Engineer: A phenylalanine on a loop of the target, phosphoribosylaminoimidazole carboxylase from Polaribacter, sits among the helices of a 77-residue minibinder.

Target: MSFNTDLNNPSLINAQTPGGFAELPGGIKGILLFNKNGFDNGFVAFDRLCPQNKCVTPMTFKNRLLKCVCHESTYSVDFGGAPQTDGFECPAIEYRVTKNGSSIRISNF

Starting binder: QSAVIEVLRSQYDMLILSGNGYKILRKLNERQLKEAIKFLREISREFKKTGDPEYIEMAKAIDEFIESFLEERKRKQ

A model of the two together, with the target as the first chain:
């Protein structure tokens, strides 16, 4: 998977703010791009696909947690997409974010 | 006064206060674990900068958790 964009794109305006995010096309069910507000001086990206079986609805995002509406499970974007909900072992799918100036590339590790 | 400190405190609550830190971190691959430890060290530093005794104690708890987790991980090799 590879997705290229630019911080100057209007669709990324909220991702330029620390703690902000953008929902982008690509990946299996869409990409969440999150601005880590300077703690690692960068961005993280996750697939919006629920890492558990049998949910086709893209995960929602609020308060730094991805949430599967089928399972009510939550996944921390601060800790590699690790599930915070008991009974779930699989993290959300994380993508590599490469920034060169305003240019952003999102790809597999 | 800081929305940043409130976010960082919520991370402390989730990992350290709850006792769930080991369960969450053990699910991460090596790269993700390095980033998580780096983030925890940043939280500890920001808490110490407050000068507030409560946050300084929380920073100590974070530092002790990191050392304990990394020591336990070494033994499993």
């Amino acid at each position: 998977m590879s997705f290229n964009t630019d911080l100057n794109n209007p669709s990324l305006i909220n991702a330029q703010t620390p703690g902000g995010f953008a929902e982008l096309p690509g990946g299996i069910k869409g990409i969440l791009l999150f601005n880590k507000n300077g703690f690692d001086n960068g961005f993280v990206a996750f697939d919006r696909l629920c890492p558990q079986n049998k949910c086709v609805t893209p995960m929602t995002f609020k308060n730094r947690l991805l949430k599967c509406v089928c399972h009510e499970s939550t996944y921390s974007v601060d800790f590699g997409g690790a599930p915070q909900t008991d009974g779930f072992e699989c993290p959300a799918i994380e993508y590599r974010v490469t920034k060169n100036g305003s240019s952003i590339r999102i790809s597999n590790f | 006064q800081s929305a940043v400190i409130e976010v960082l405190r919520s991370q402390y609550d989730m990992l350290i206060l709850s006792g769930n830190g080991y369960k969450i971190l053990r699910k991460l691959n090596e790269r993700q674990l390095k980033e998580a430890i780096k983030f925890l060290r940043e939280i500890s530093r920001e808490f110490k900068k407050t000068g507030d005794p409560e946050y300084i104690e929380m920073a100590k708890a974070i530092d002790e958790f990191i050392e304990s987790f990394l020591e336990e991980r070494k033994r499993k090799q």

Analyst: That is the target's F79, in contact with binder M14, L15, L28, A36 and F39. Nearby, the binder's K23, R26, R31 and K38 pair with the target's D86, E89, E94 and D40, respectively. Every structure and outcome here is computed, not measured.

Engineer: The first round applies R31->K + A36->Y to helix 3. What happens?

Analyst: Predicted binding is greatly reduced. Binder R31 starts out bridging to target E94 and lying against F109, while A36 touches F79. The variant has no reliable pose, and either edit could be responsible.

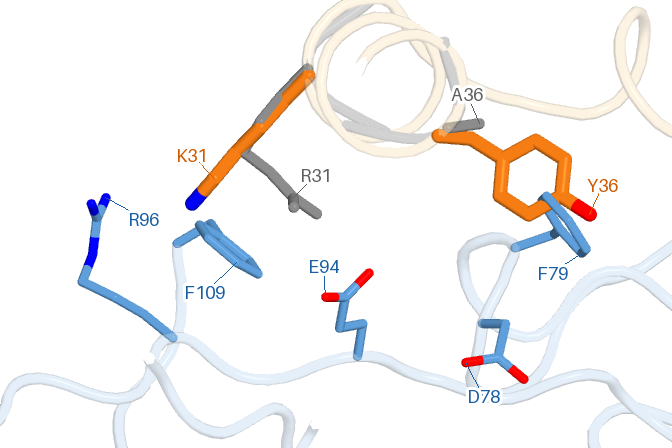
R31->K + A36->Y laid onto the earlier pose near target F79, E94 and F109, with old side chains gray, new ones orange and target residues blue. The close-ups each come from a single predicted structure, whose polar contacts are dashed; some don't hold up in repeat predictions, and the text doesn't count them.

Engineer: What about Q11->M + F39->Y, in helices 1 and 3?

Analyst: Predicted binding is improved, and this becomes the working design. Binder M11 gives up glutamine's hydrogen bond to target D78 but lies against both D78 and F79. Binder Y39 keeps the ring's contacts with target F39, D78 and F79, reaches K36, and hydrogen-bonds to D78. The hydroxyl may take over the polar role while methionine adds nonpolar cover, though their contributions cannot be separated.

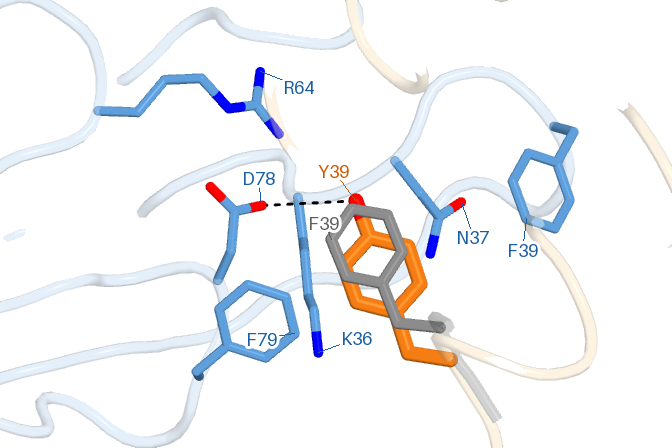
F39->Y near target K36, F39, D78 and F79.

Engineer: How does K23->I + R26->K, in helix 2, fare?

Analyst: It scores below the working design. Binder K23 and R26 form salt bridges to target D86 and E89. Uncharged I23 only grazes the target, and the shorter K26 finds no lasting partner. Some contacts appear elsewhere, but they apparently do not make up for the lost charge pairs.

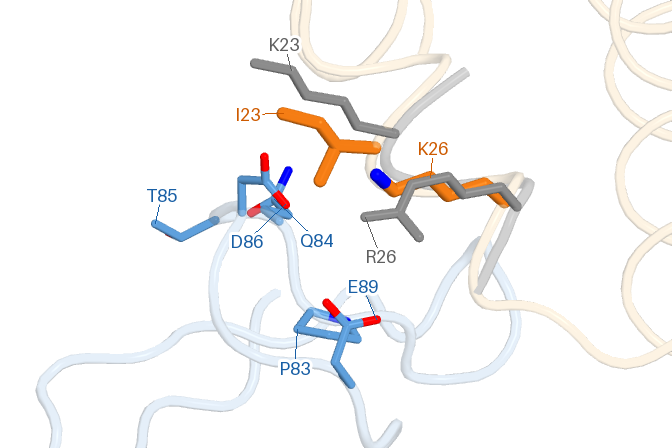
K23->I + R26->K near target P83, D86 and E89.

Engineer: And Q32->N + Y39->R, both in helix 3?

Analyst: A large predicted loss, with no dependable pose. Binder Q32 hydrogen-bonds to target E94 and the G80 backbone, a span that asparagine may be too short for. Arginine also removes the binder's ring from between target F39 and F79. Either could account for the result.

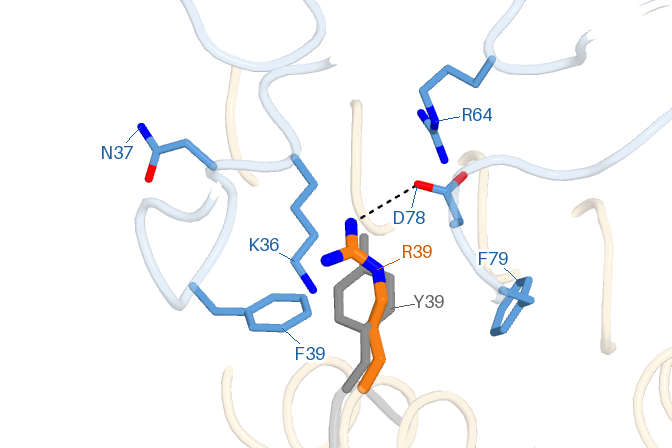
Y39->R near target K36, F39, D78 and F79.

Engineer: Next is L25->V, in helix 2.

Analyst: That is predicted to be deleterious. Binder L25 only brushes target F79, and valine has no persistent contact with the target. The shorter, branched side chain may leave a gap or support the helix less well.

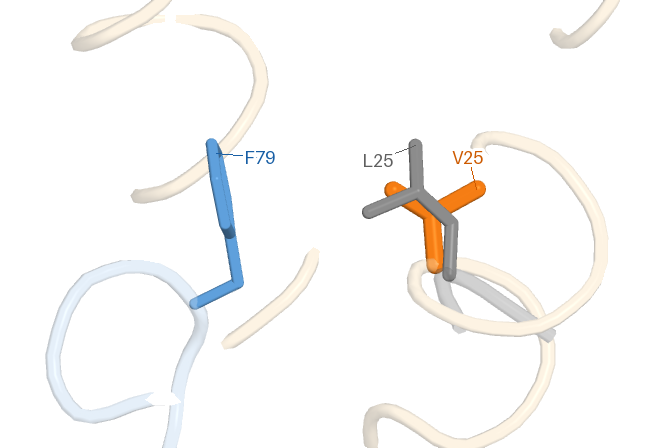
L25->V near target F79.

Engineer: What follows from R26->A + L28->Y, in helix 2 and the loop after it?

Analyst: The pair scores far below the working design and cannot be placed with confidence. Alanine cannot keep binder R26's salt bridge to target E89. Binder L28 nestles against target F79, G80 and A82, where tyrosine may be too bulky. Neither edit is isolated here.

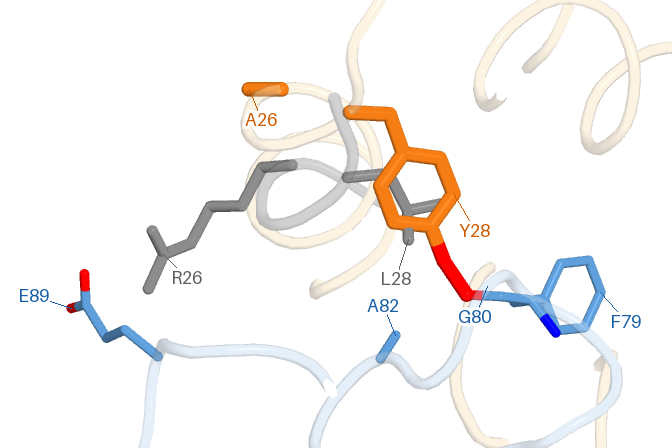
R26->A + L28->Y near target F79, G80, A82 and E89.

Engineer: What does Q32->K do on its own?

Analyst: Predicted binding is sharply reduced. Binder K32 keeps the hydrogen bond to the target's G80 backbone and turns the hydrogen bond with E94 into a salt bridge. However, binder R31 loses its own bridge to E94. The two positive side chains seem to compete for one carboxylate, which neutral glutamine can share with arginine.

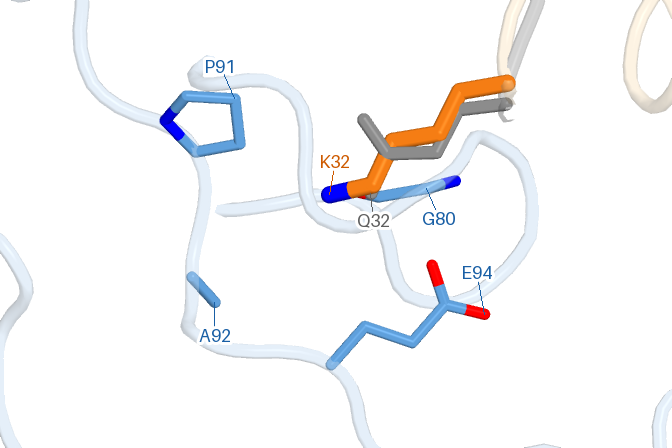
Q32->K near target G80 and E94.

Engineer: And its neighbour, with R31->Y?

Analyst: The edit is predicted to be strongly deleterious, and no trustworthy pose emerges. Tyrosine could in principle lie against target F109 as arginine does, but it cannot form the salt bridge to E94. That suggests this binder position needs more than a flat surface.

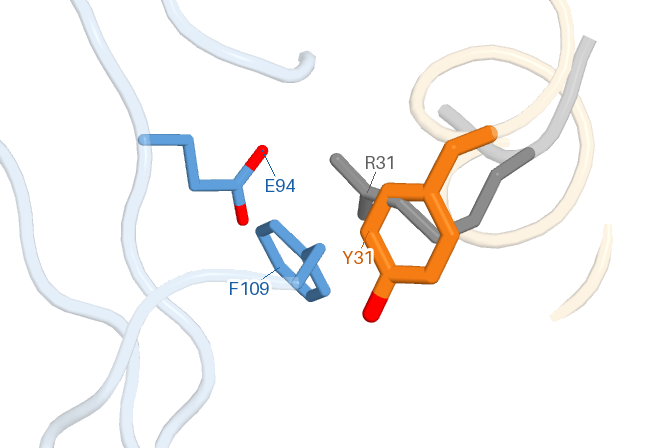
R31->Y near target E94 and F109.

Engineer: How about V7->Y + R26->N, in helices 1 and 2?

Analyst: Another large predicted loss, with the binder's placement uncertain. Binder V7 rests against target R64, where a ring may not fit. Asparagine lacks the charge and reach that binder R26 uses to meet target E89. The cost cannot be divided between them.

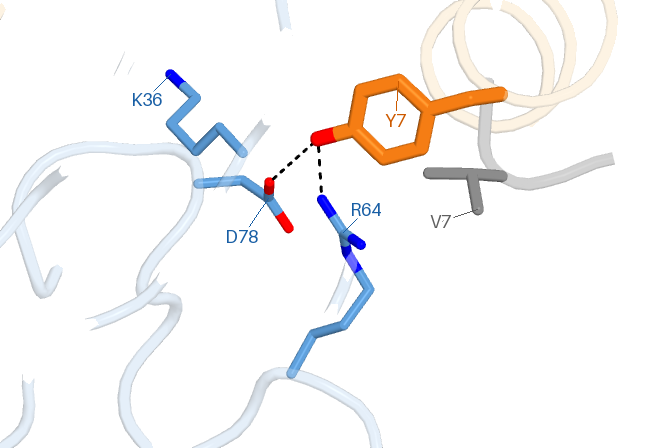
V7->Y near target K36, R64 and D78.

Engineer: What is the result of L8->R, in helix 1?

Analyst: It scores far below the working design. Binder L8 makes a nonpolar contact with target F39, and the arginine variant has no convincing pose. A long, charged side chain is probably costly to bury against that ring.

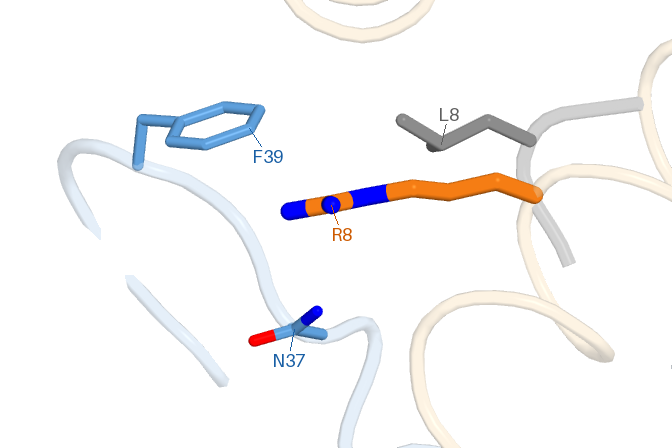
L8->R near target N37 and F39.

Engineer: Then comes A36->S, in helix 3.

Analyst: That is predicted to be beneficial, and it joins the working design. Binder A36 by now only skims target F79, whereas serine sits against it. No hydrogen bond to the target appears, so the slightly larger side chain may simply fill the space better.

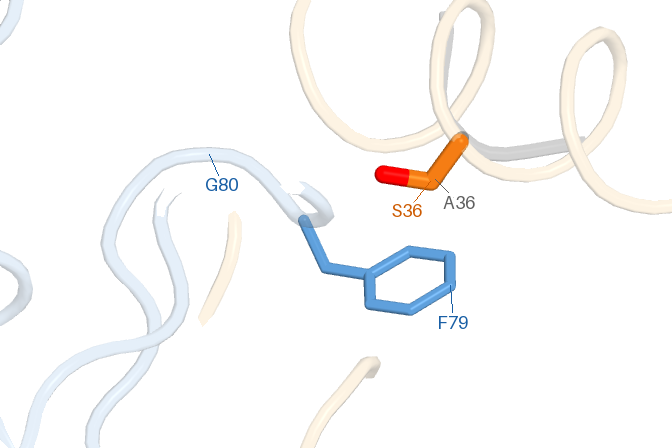
A36->S near target F79 and G80.

Engineer: What about V7->A + Q32->K?

Analyst: Predicted binding is reduced. Alanine all but loses binder V7's contact with target R64. Binder K32 again bridges to target E94 while R31 loses its bridge, consistent with competition. Binder M14 also shifts from target S76 and F79 to L65. The drop is smaller than for Q32->K alone, but the working design has changed, so alanine cannot be credited.

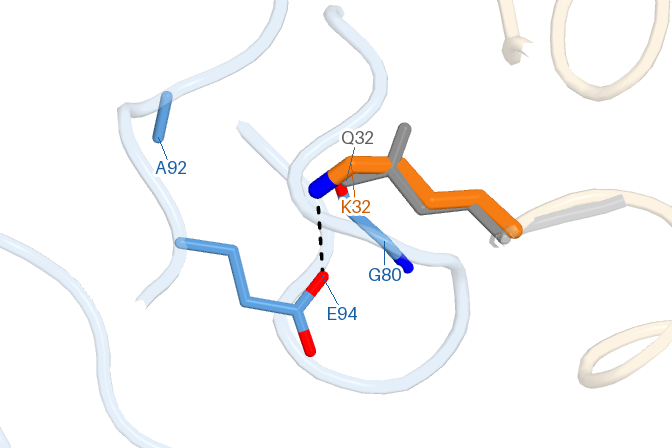
Q32->K near target G80, A92 and E94.

Engineer: And S36->T + L40->F, a turn apart in helix 3?

Analyst: The predicted loss is large, and the pose is unresolved. Binder S36 and L40 both touch target F79. Enlarging them together may overcrowd the ring, though either edit alone might be enough.

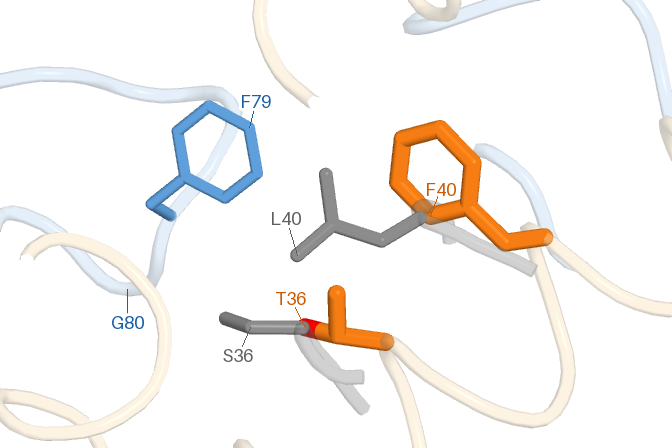
S36->T + L40->F near target F79 and G80.

Engineer: Does Q32->Y change anything?

Analyst: Predicted binding is heavily reduced, with no credible pose. Binder Q32's slim amide reaches both target E94 and the G80 backbone. A rigid ring probably cannot reproduce those hydrogen bonds in the same space.

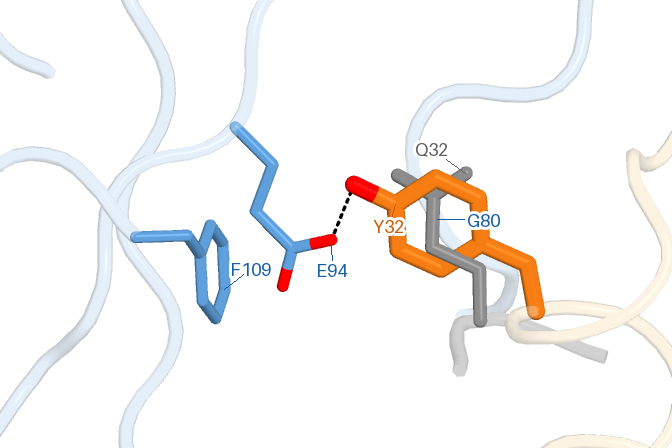
Q32->Y near target G80, E94 and F109.

Engineer: How does M14->T + S36->I turn out, in helices 1 and 3?

Analyst: It scores far below the working design. Both new side chains still touch target F79, but T14 lacks methionine's contact with target S76. Binder Y39 comes away from target F79, and binder Q32 sits less closely against target G80. Isoleucine may be wedging helix 3 outward, although threonine could contribute too.

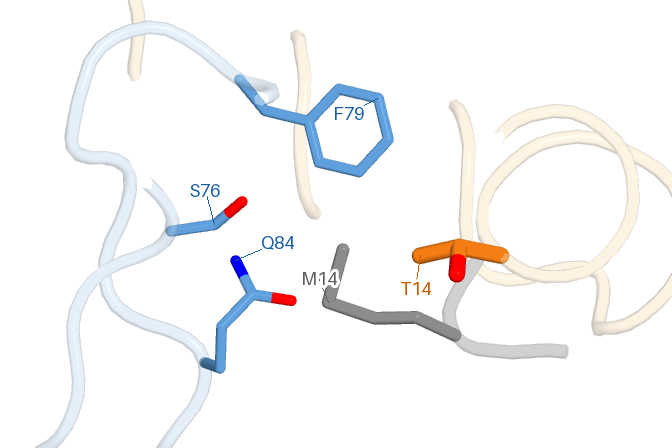
M14->T near target S76, F79 and Q84.

Engineer: What happens with R31->E?

Analyst: That is predicted to be severely deleterious. The binder loses both the salt bridge to target E94 and the contact with F109, and glutamate merely grazes target R96. Like charges probably keep it away from E94, which agrees with the tyrosine result in favoring a positive side chain here.

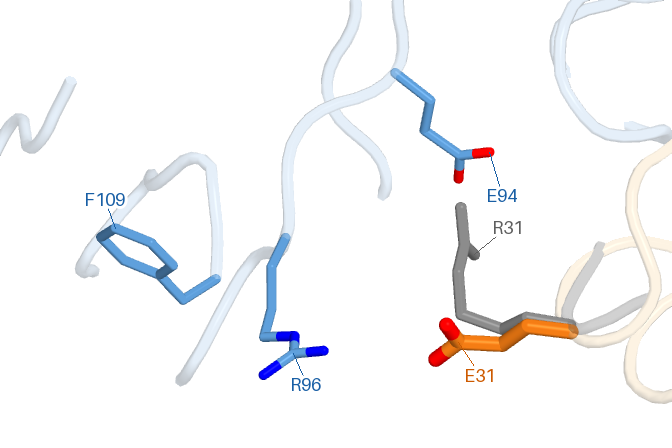
R31->E near target E94, R96 and F109.

Engineer: And V4->T + N20->Q, in the opening loop and helix 2?

Analyst: The pair gives a predicted gain and is carried into the working design. Neither binder position has a lasting target contact before or after, so the contacts do not explain it. Glutamine generally suits helices better than asparagine, and threonine is more polar than valine, but any benefit to the fold is conjecture.

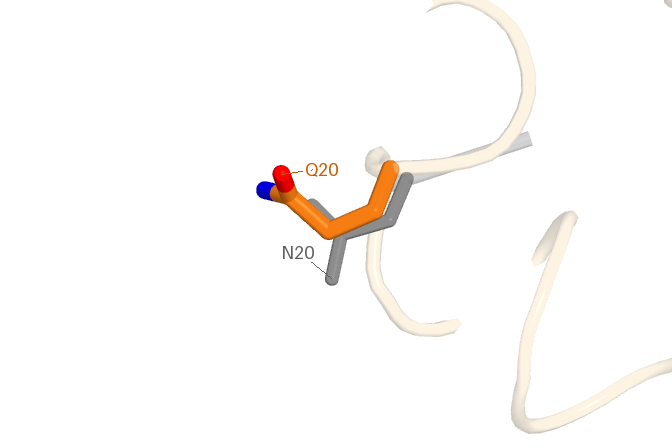
N20->Q, with no target residue close enough to be drawn.

Engineer: What about A3->P + M14->Q, in the opening loop and helix 1?

Analyst: Predicted binding is reduced. Binder A3 makes a backbone hydrogen bond with target N37. Proline, which has no backbone NH, loses that bond and rests against target N37 and F39 instead. Binder Q14 still touches target F79 and now hydrogen-bonds to S76, while binder V7 loses contact with target R64. The new contacts apparently do not repay the losses.

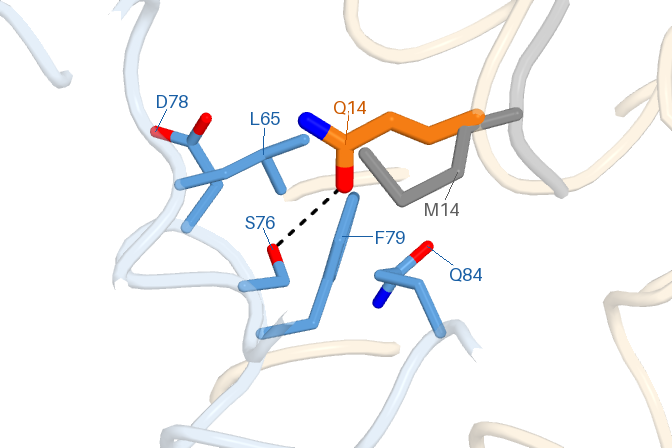
M14->Q near target S76, F79 and Q84.

Engineer: Which design comes out best overall?

Analyst: The one carrying V4->T + Q11->M + N20->Q + A36->S + F39->Y. It scores far above the start, and its predicted interface is confident.

Final binder: QSATIEVLRSMYDMLILSGQGYKILRKLNERQLKESIKYLREISREFKKTGDPEYIEMAKAIDEFIESFLEERKRKQ

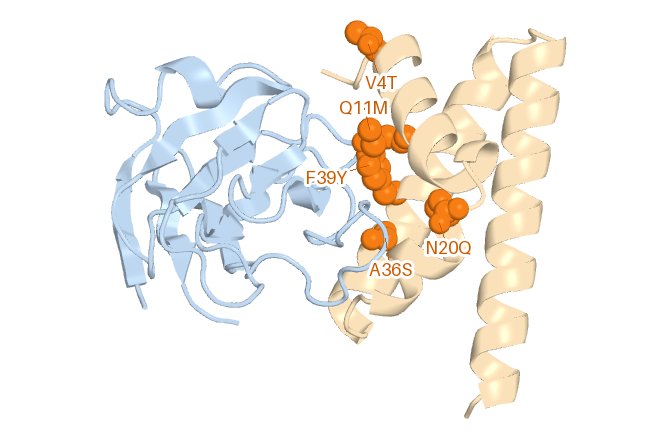
The whole final complex, with the target pale blue, the binder pale orange and side chains that differ from the start as orange spheres.

Engineer: So what does this target want from a binder?

Analyst: The predictions favor a close, mostly nonpolar fit around target F79, supplied by binder M11, M14, L15, L25, L28, Y39 and L40, with a small serine at 36. They favor leucine at binder position 8 against target F39, and tyrosine at 39, which touches both phenylalanines and hydrogen-bonds to target D78. Valine at binder position 7 sits against target R64.

Around that core, they favor binder R31 meeting target E94 and F109, beside a neutral Q32 linking E94 to the G80 backbone. Binder R26 pairs with target E89, though it is only ever edited alongside another position. Binder K38 pairs with target D40, and binder K27 bonds to the target's F88 backbone, both untested.

On the binder, the predictions argue against arginine at 8, shortening L25, replacing R31, and lysine or tyrosine at 32. Extra bulk at 28, 36 or 40 also looks unfavorable, although that evidence comes only from paired edits.